Researcher: What are we starting from, and how does it sit?

Modeller: The target is the acidic phospholipase A2 homolog from Bungarus fasciatus: NMVQFKSMVQCTSTRPWLDYVDYGCNCDIGGTGTPLDELDRCCQTHANCYTEARKFPECAPYYKTYSYTCSGGTITCNADNDECAASVCNCDRTAALCFAGAPYNQNNFDVDLETRCQ

The starting binder is a nanobody: QLQLVESGGGLVQAGGSLRLSCTASGFIITMGWFRQGPGKEREFVASIRWSTGSTYYADSVKGRFTISRDNAKNTLYLQMNSLKSEDTAVYYCAAIILPYRGPPTDESQFDYWGKGTRVTVSS

Modelled complex:
Amino acid sequence: NMVQFKSMVQCTSTRPWLDYVDYGCNCDIGGTGTPLDELDRCCQTHANCYTEARKFPECAPYYKTYSYTCSGGTITCNADNDECAASVCNCDRTAALCFAGAPYNQNNFDVDLETRCQ
Amino acid sequence: QLQLVESGGGLVQAGGSLRLSCTASGFIITMGWFRQGPGKEREFVASIRWSTGSTYYADSVKGRFTISRDNAKNTLYLQMNSLKSEDTAVYYCAAIILPYRGPPTDESQFDYWGKGTRVTVSS
Repeated sequence: NMVQFKSMVQCTSTRPWLDYVDYGCNCDIGGTGTPLDELDRCCQTHANCYTEARKFPECAPYYKTYSYTCSGGTITCNADNDECAASVCNCDRTAALCFAGAPYNQNNFDVDLETRCQ
Repeated sequence: QLQLVESGGGLVQAGGSLRLSCTASGFIITMGWFRQGPGKEREFVASIRWSTGSTYYADSVKGRFTISRDNAKNTLYLQMNSLKSEDTAVYYCAAIILPYRGPPTDESQFDYWGKGTRVTVSS
């Protein structure tokens, strides 16, 4: 779920979670447009991953609780997840690791969506 | 489970001021205030994005109400000045935990709701 994704990102990144919320064109729900940078592309991939996960019956990625561990920046999606939970957990794991490896460009935080996101 | 606890409601004379507070028990992306007057539908009052501090107001309260936040206390405020009888309502604190695109002014975007605090503006 969304709270678990926040916790994953905080486990793998030294930046505050809120730095990732209003970033680029694709880190918001319903965000569109060519990714502005590598971090924005992480968000686009995450959004696309959630779209695929929604194909499972009654799978709501923002609300589905999954089982995972995070220690020392290592994220494990546990084996006791159902198909929806496993899919969402893997989406979140991939995004958290992507965020941690991507450069953060302050100029791409809180951009004007109408002028910057085409 | 996110819990929202409002305070600061009460009886006030027209032209007066009140300050509402709402404390959130957990993670939030956006918080806001809605109100429901007697015999009316619940309506948007104001909201603030937690990350940026960007604020949004209903036209009926612009210039009179100020929304603010304290990230350290996880607390939302609504300063209500120049109160009018039409401001009489139950005021609800609401929160979004999802990073919705665009201004957070639509009731359907808000996932969690407080019990409300009553504001009565007397003439």

All structures and outcomes are computed rather than measured, with each effect judged by comparing predicted interfaces. Numbering runs sequentially along each chain, without an antibody scheme.

In the first binding loop, CDR1, binder F27 rests against target K6 and W17, and binder I29 against target V21. In CDR2, R49 forms a salt bridge with target D22, S51 hydrogen-bonds to it, W50 and S51 touch target L18, and T52 meets target D22, F109 and D110. In CDR3, L98, P99 and Y100 gather around target I29, while R101 reaches target C25, D28, G31 and L113. Each mutant is compared with the reference, the best design so far.

Researcher: What does S54K+Y100L do to the binder?

Modeller: It is favored by the calculation and becomes the reference. Binder S54 has no stable partner, whereas lysine forms a salt bridge with target D110. Leucine keeps tyrosine's contact with target I29, so a ring seems unnecessary there. The charge pair is a plausible cause, but neither edit is tested alone.

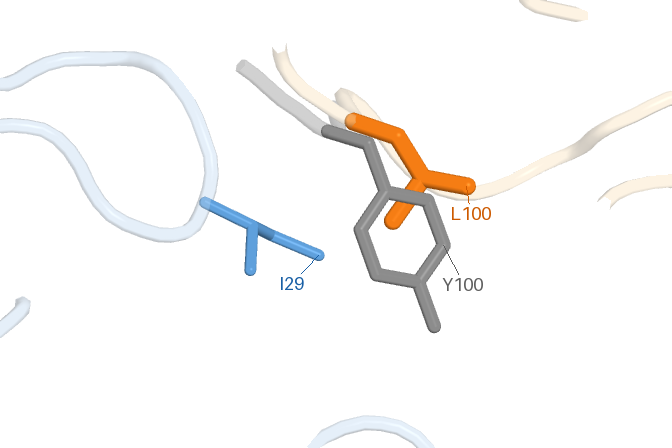
Y100L beside target I29, with the old side chain gray, the new one orange and the target blue. Here and below, any dashes link polar atoms that lie close in one sampled model; some don't hold up in repeat predictions, and the text doesn't count them.

Researcher: And I96V+I97N, in CDR3?

Modeller: Predicted affinity is higher, and both edits carry forward. Binder position 96 has no lasting contact either way, while N97 grazes target V3 as well as M2. Elsewhere, binder L98 gains target Y63, and R49 loses its packing against target D22 but keeps the salt bridge. These small shifts don't clearly explain the gain.

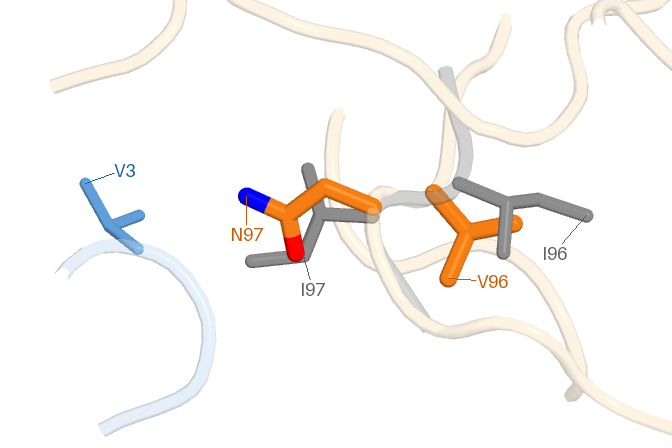
I96V+I97N with target V3.

Researcher: What about N97L+D111G?

Modeller: That comes out behind in the prediction. Glycine removes binder D111's hydrogen bond to target Y63, and L97 only brushes target M2. Binder L98 also loses target Y63, and F27 loses the contacts with target M2 and V3 that it has in the reference. D111 may help hold this edge together.

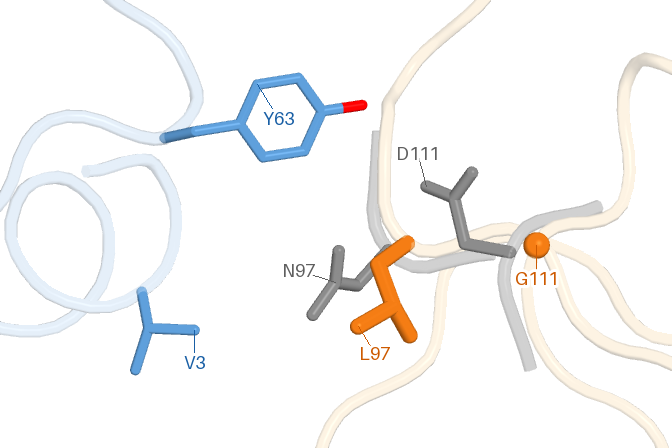
N97L+D111G with target V3 and Y63.

Researcher: And N97L+P104V?

Modeller: Predicted affinity is about the same, so the reference stays. Binder L97 skims target M2 and V3 as asparagine does, and position 104 makes no steady contact. Binder F27 again loses target M2 and V3. This points toward D111G as the previous mutant's problem, although P104V could be masking a cost of N97L.

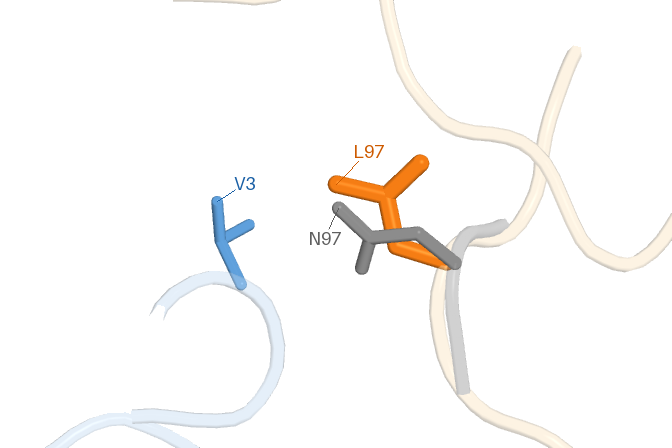
N97L beside target V3.

Researcher: How does F27D+P99N fare?

Modeller: The calculation disfavors it. Binder D27 forms a salt bridge with target K6 but gives up the ring's contacts with target M2, V3 and W17. Binder N99 retains proline's backbone hydrogen bond to target I29 and adds bonds to the backbone of target V21 and C27. The new polar contacts may not repay the loss of aromatic packing or of proline's rigidity.

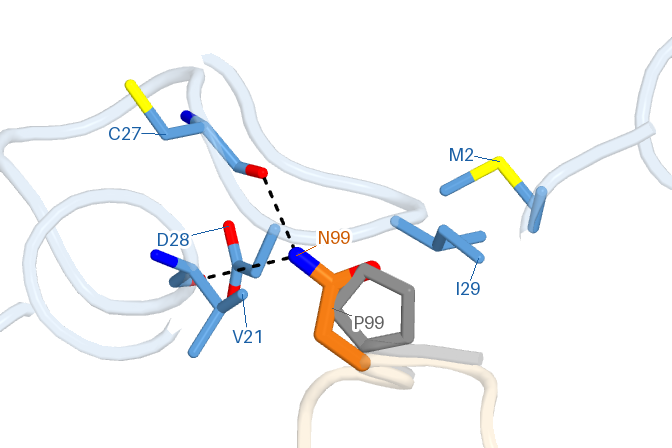
P99N among target M2, V21, C27, D28 and I29.

Researcher: What happens with S51V+R101K?

Modeller: Predicted affinity is far lower, with no reliable placement of the binder. In the reference, R101 forms a salt bridge with target D28, hydrogen-bonds to the backbone of target C25 and I29, and lies against target G30, G31 and L113. Lysine keeps the charge but lacks arginine's flat, branched hydrogen-bonding group. Valine removes the hydroxyl that S51 offers target D22. Either loss could matter.

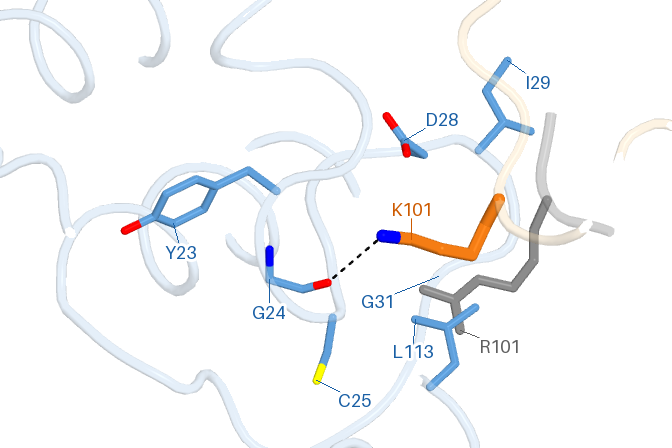
R101K with target Y23, G24, C25, D28, I29, G31 and L113.

Researcher: And R49H+P99W?

Modeller: It falls far behind in the prediction, and its binding position is uncertain. Histidine is shorter than arginine and mostly neutral, so it probably cannot maintain the salt bridge to target D22. Tryptophan puts a bulky ring where the binder's compact proline fits against target D28 and I29.

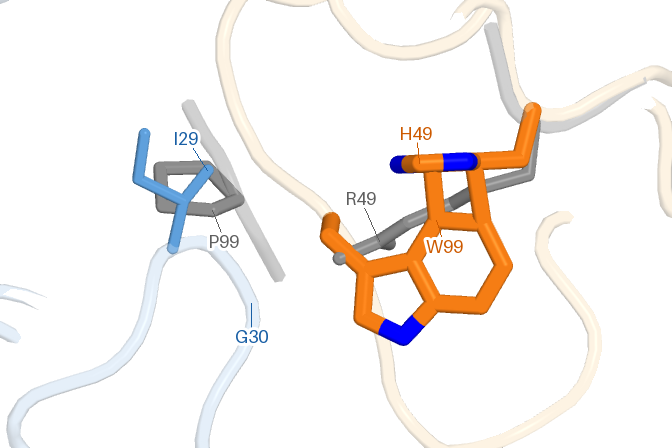
R49H+P99W with target I29 and G30, the old binder overlaid on the new pose.

Researcher: What about T52H+L98R?

Modeller: This is strongly disfavored by the calculation, which yields no trustworthy arrangement. Reference L98 sits among target M2, I29, Y62 and Y63, a largely hydrophobic patch that would plausibly resist a charge. Histidine may also crowd the space that binder T52 occupies beside target D22, F109 and D110.

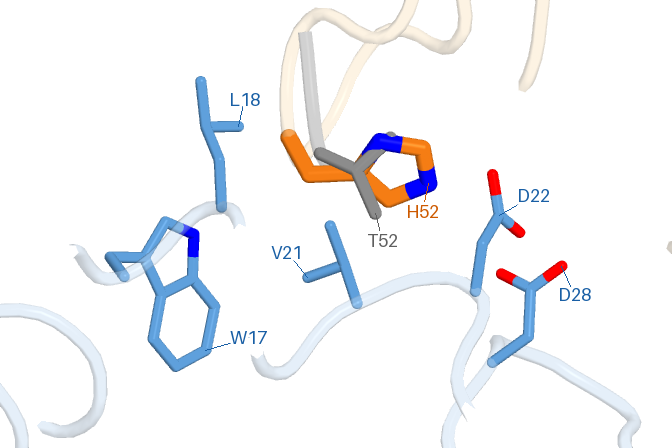
T52H with target W17, L18, V21, D22 and D28, the old binder overlaid on the new pose.

Researcher: How does I29L+N97I compare?

Modeller: Its predicted affinity is lower. Binder L29 still meets target V21, and the restored I97 just grazes target M2. Although binder K54 adds packing against target D110, L98 loses target M2 and Y63, and L100 loses target I29. One or both edits may be shifting how CDR3 sits.

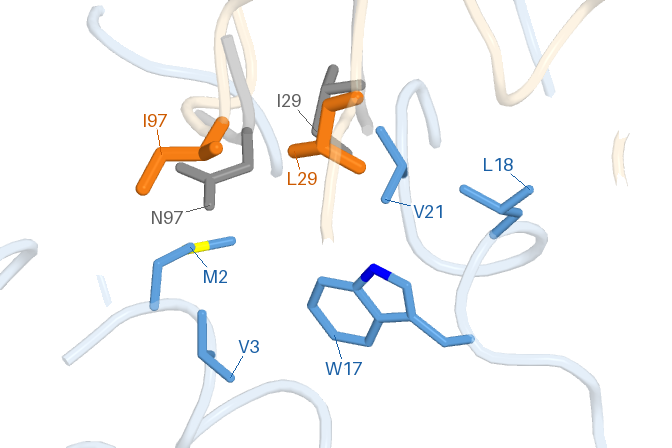
I29L+N97I with target M2, V3, W17, L18 and V21.

Researcher: And S51L+R101T?

Modeller: The prediction puts it far behind and cannot place it with confidence. Leucine cannot supply serine's hydrogen bond to target D22, and short, neutral threonine cannot reproduce arginine's salt bridge with target D28. The same positions change together as before, so their effects remain entangled.

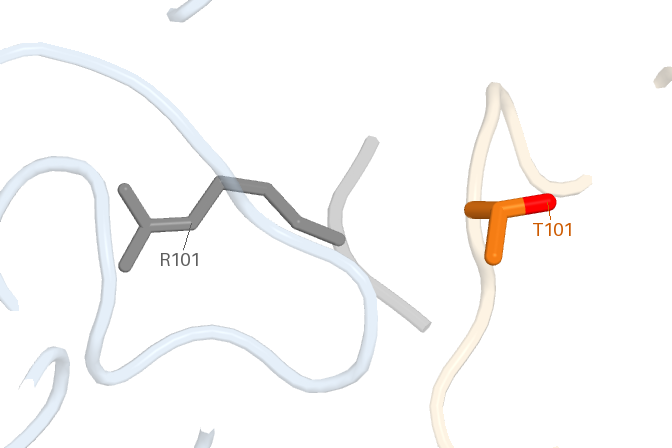
R101T with the old binder overlaid on the new pose and no target residue near enough to draw.

Researcher: What does S51Y+L100W do?

Modeller: Predicted affinity is much lower. Binder Y51 keeps target L18, reaches F109 and hydrogen-bonds to D19 instead of D22, while W100 still touches target I29. Binder F27 trades target M2 and V3 for L18, and T52 loses target D22. Binder P99 gains target V21, and R101 bonds to the backbone of target T32. The larger rings seem to disturb the fit despite making new contacts.

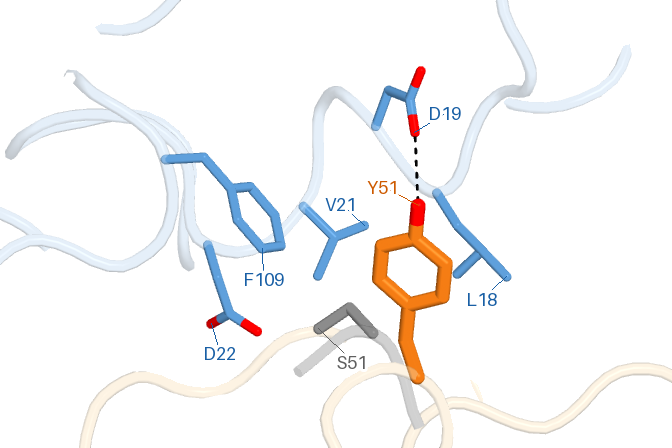
S51Y with target L18, D19, V21, D22 and F109.

Researcher: What about F27Q+I29W, both in CDR1?

Modeller: The calculation heavily disfavors it and leaves the docking unresolved. Glutamine removes the aromatic surface lying against target M2, V3, K6 and W17, and tryptophan may be too large beside target V21. Both mutants that make binder position 27 polar lose ground, though each carries another edit.

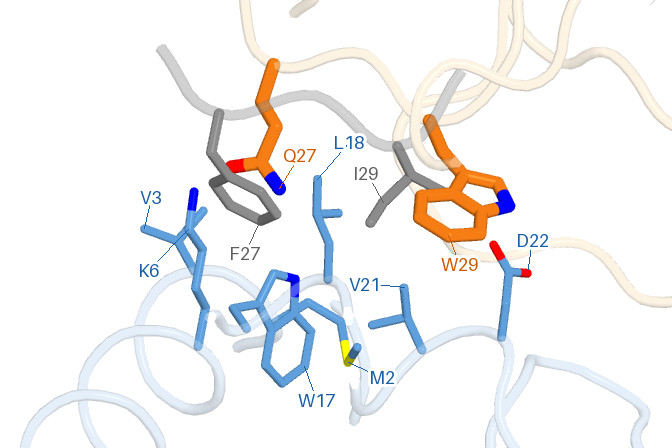
F27Q+I29W with target M2, V3, K6, W17, L18, V21 and D22.

Researcher: And T52Y+R101A?

Modeller: It comes out far behind in the prediction, without a dependable binding position. Alanine removes nearly all of the side chain that pairs with target D28, while tyrosine adds bulk near target D22 and D110. Every R101 replacement so far accompanies a large drop, which suggests that arginine matters without isolating it.

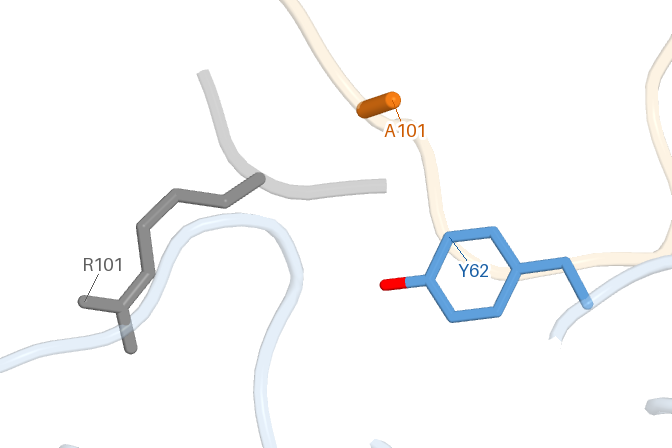
R101A with target Y62, the old binder overlaid on the new pose.

Researcher: How about K54S+N97E?

Modeller: Predicted affinity is far lower, and the modelled placement is unreliable. Serine gives up the salt bridge to target D110, and glutamate adds negative charge facing an acidic target. The starting design docks with S54, so that reversion alone seems an incomplete explanation.

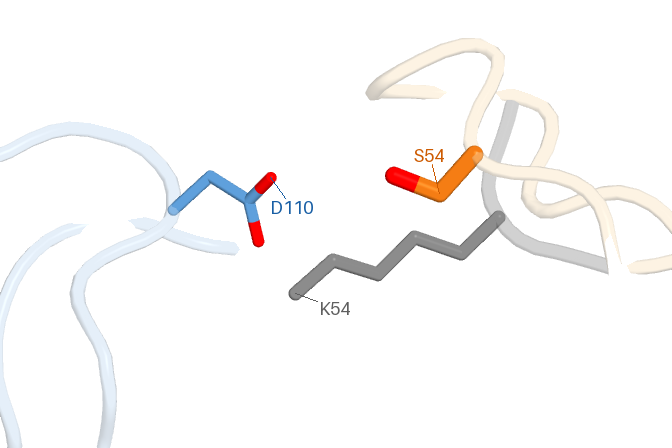
K54S beside target D110.

Researcher: And I28V+P104V?

Modeller: This comes out ahead in the prediction and becomes the reference. Binder position 28 only brushes target L18 with either side chain, and position 104 still has no steady partner. The contacts don't explain the improvement, and neither edit can take sole credit.

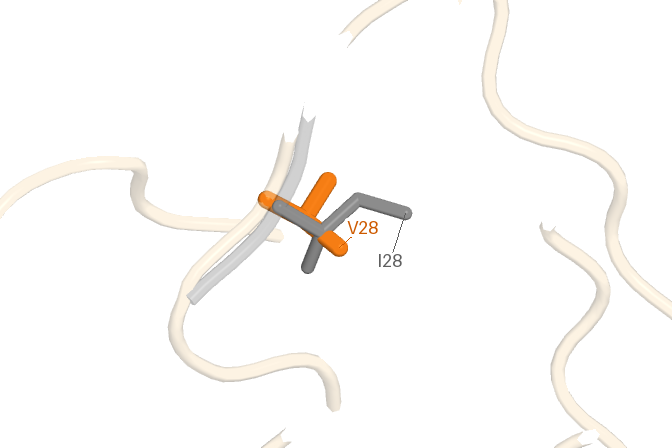
I28V, with no target residue near enough to draw.

Researcher: Which design is best overall?

Modeller: The one carrying I28V+S54K+I96V+I97N+Y100L+P104V, with a confidently modelled interface and far higher predicted affinity than the start: QLQLVESGGGLVQAGGSLRLSCTASGFVITMGWFRQGPGKEREFVASIRWSTGKTYYADSVKGRFTISRDNAKNTLYLQMNSLKSEDTAVYYCAAVNLPLRGPVTDESQFDYWGKGTRVTVSS

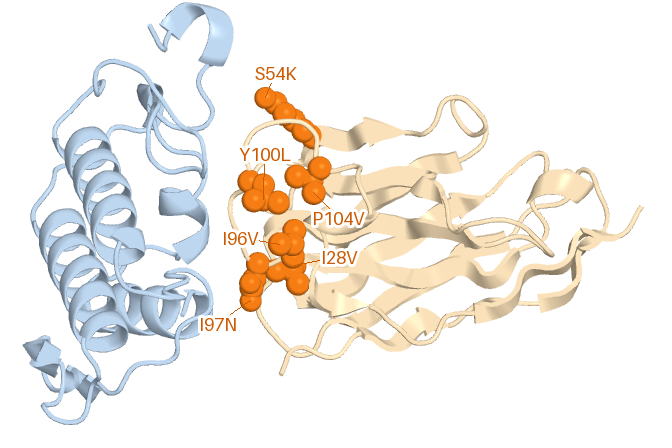
The final complex, with the target pale blue, the binder pale orange and side chains that differ from the start as orange spheres.

Researcher: So what does this target want from a binder?

Modeller: The predictions favor positive side chains facing its aspartates: binder R49 at target D22, K54 at target D110 and R101 at target D28. They also favor hydrophobic contact, with aromatic F27 against target M2, V3 and W17, binder I29 against target V21, and L98 and L100 around target I29. Binder W50 covers target L18 but is never varied.

Small hydroxyl side chains at binder 51 and 52 appear to suit the space beside target D22. Compact P99 bonds to the backbone of target I29, and binder D111 hydrogen-bonds to target Y63.

The predictions disfavor mutants with bulk at binder 29, 51, 52 or 99, polarity at 27, charge at 97 or 98, or loss of R101 or D111. Because the edits come in pairs, each of these preferences remains an inference.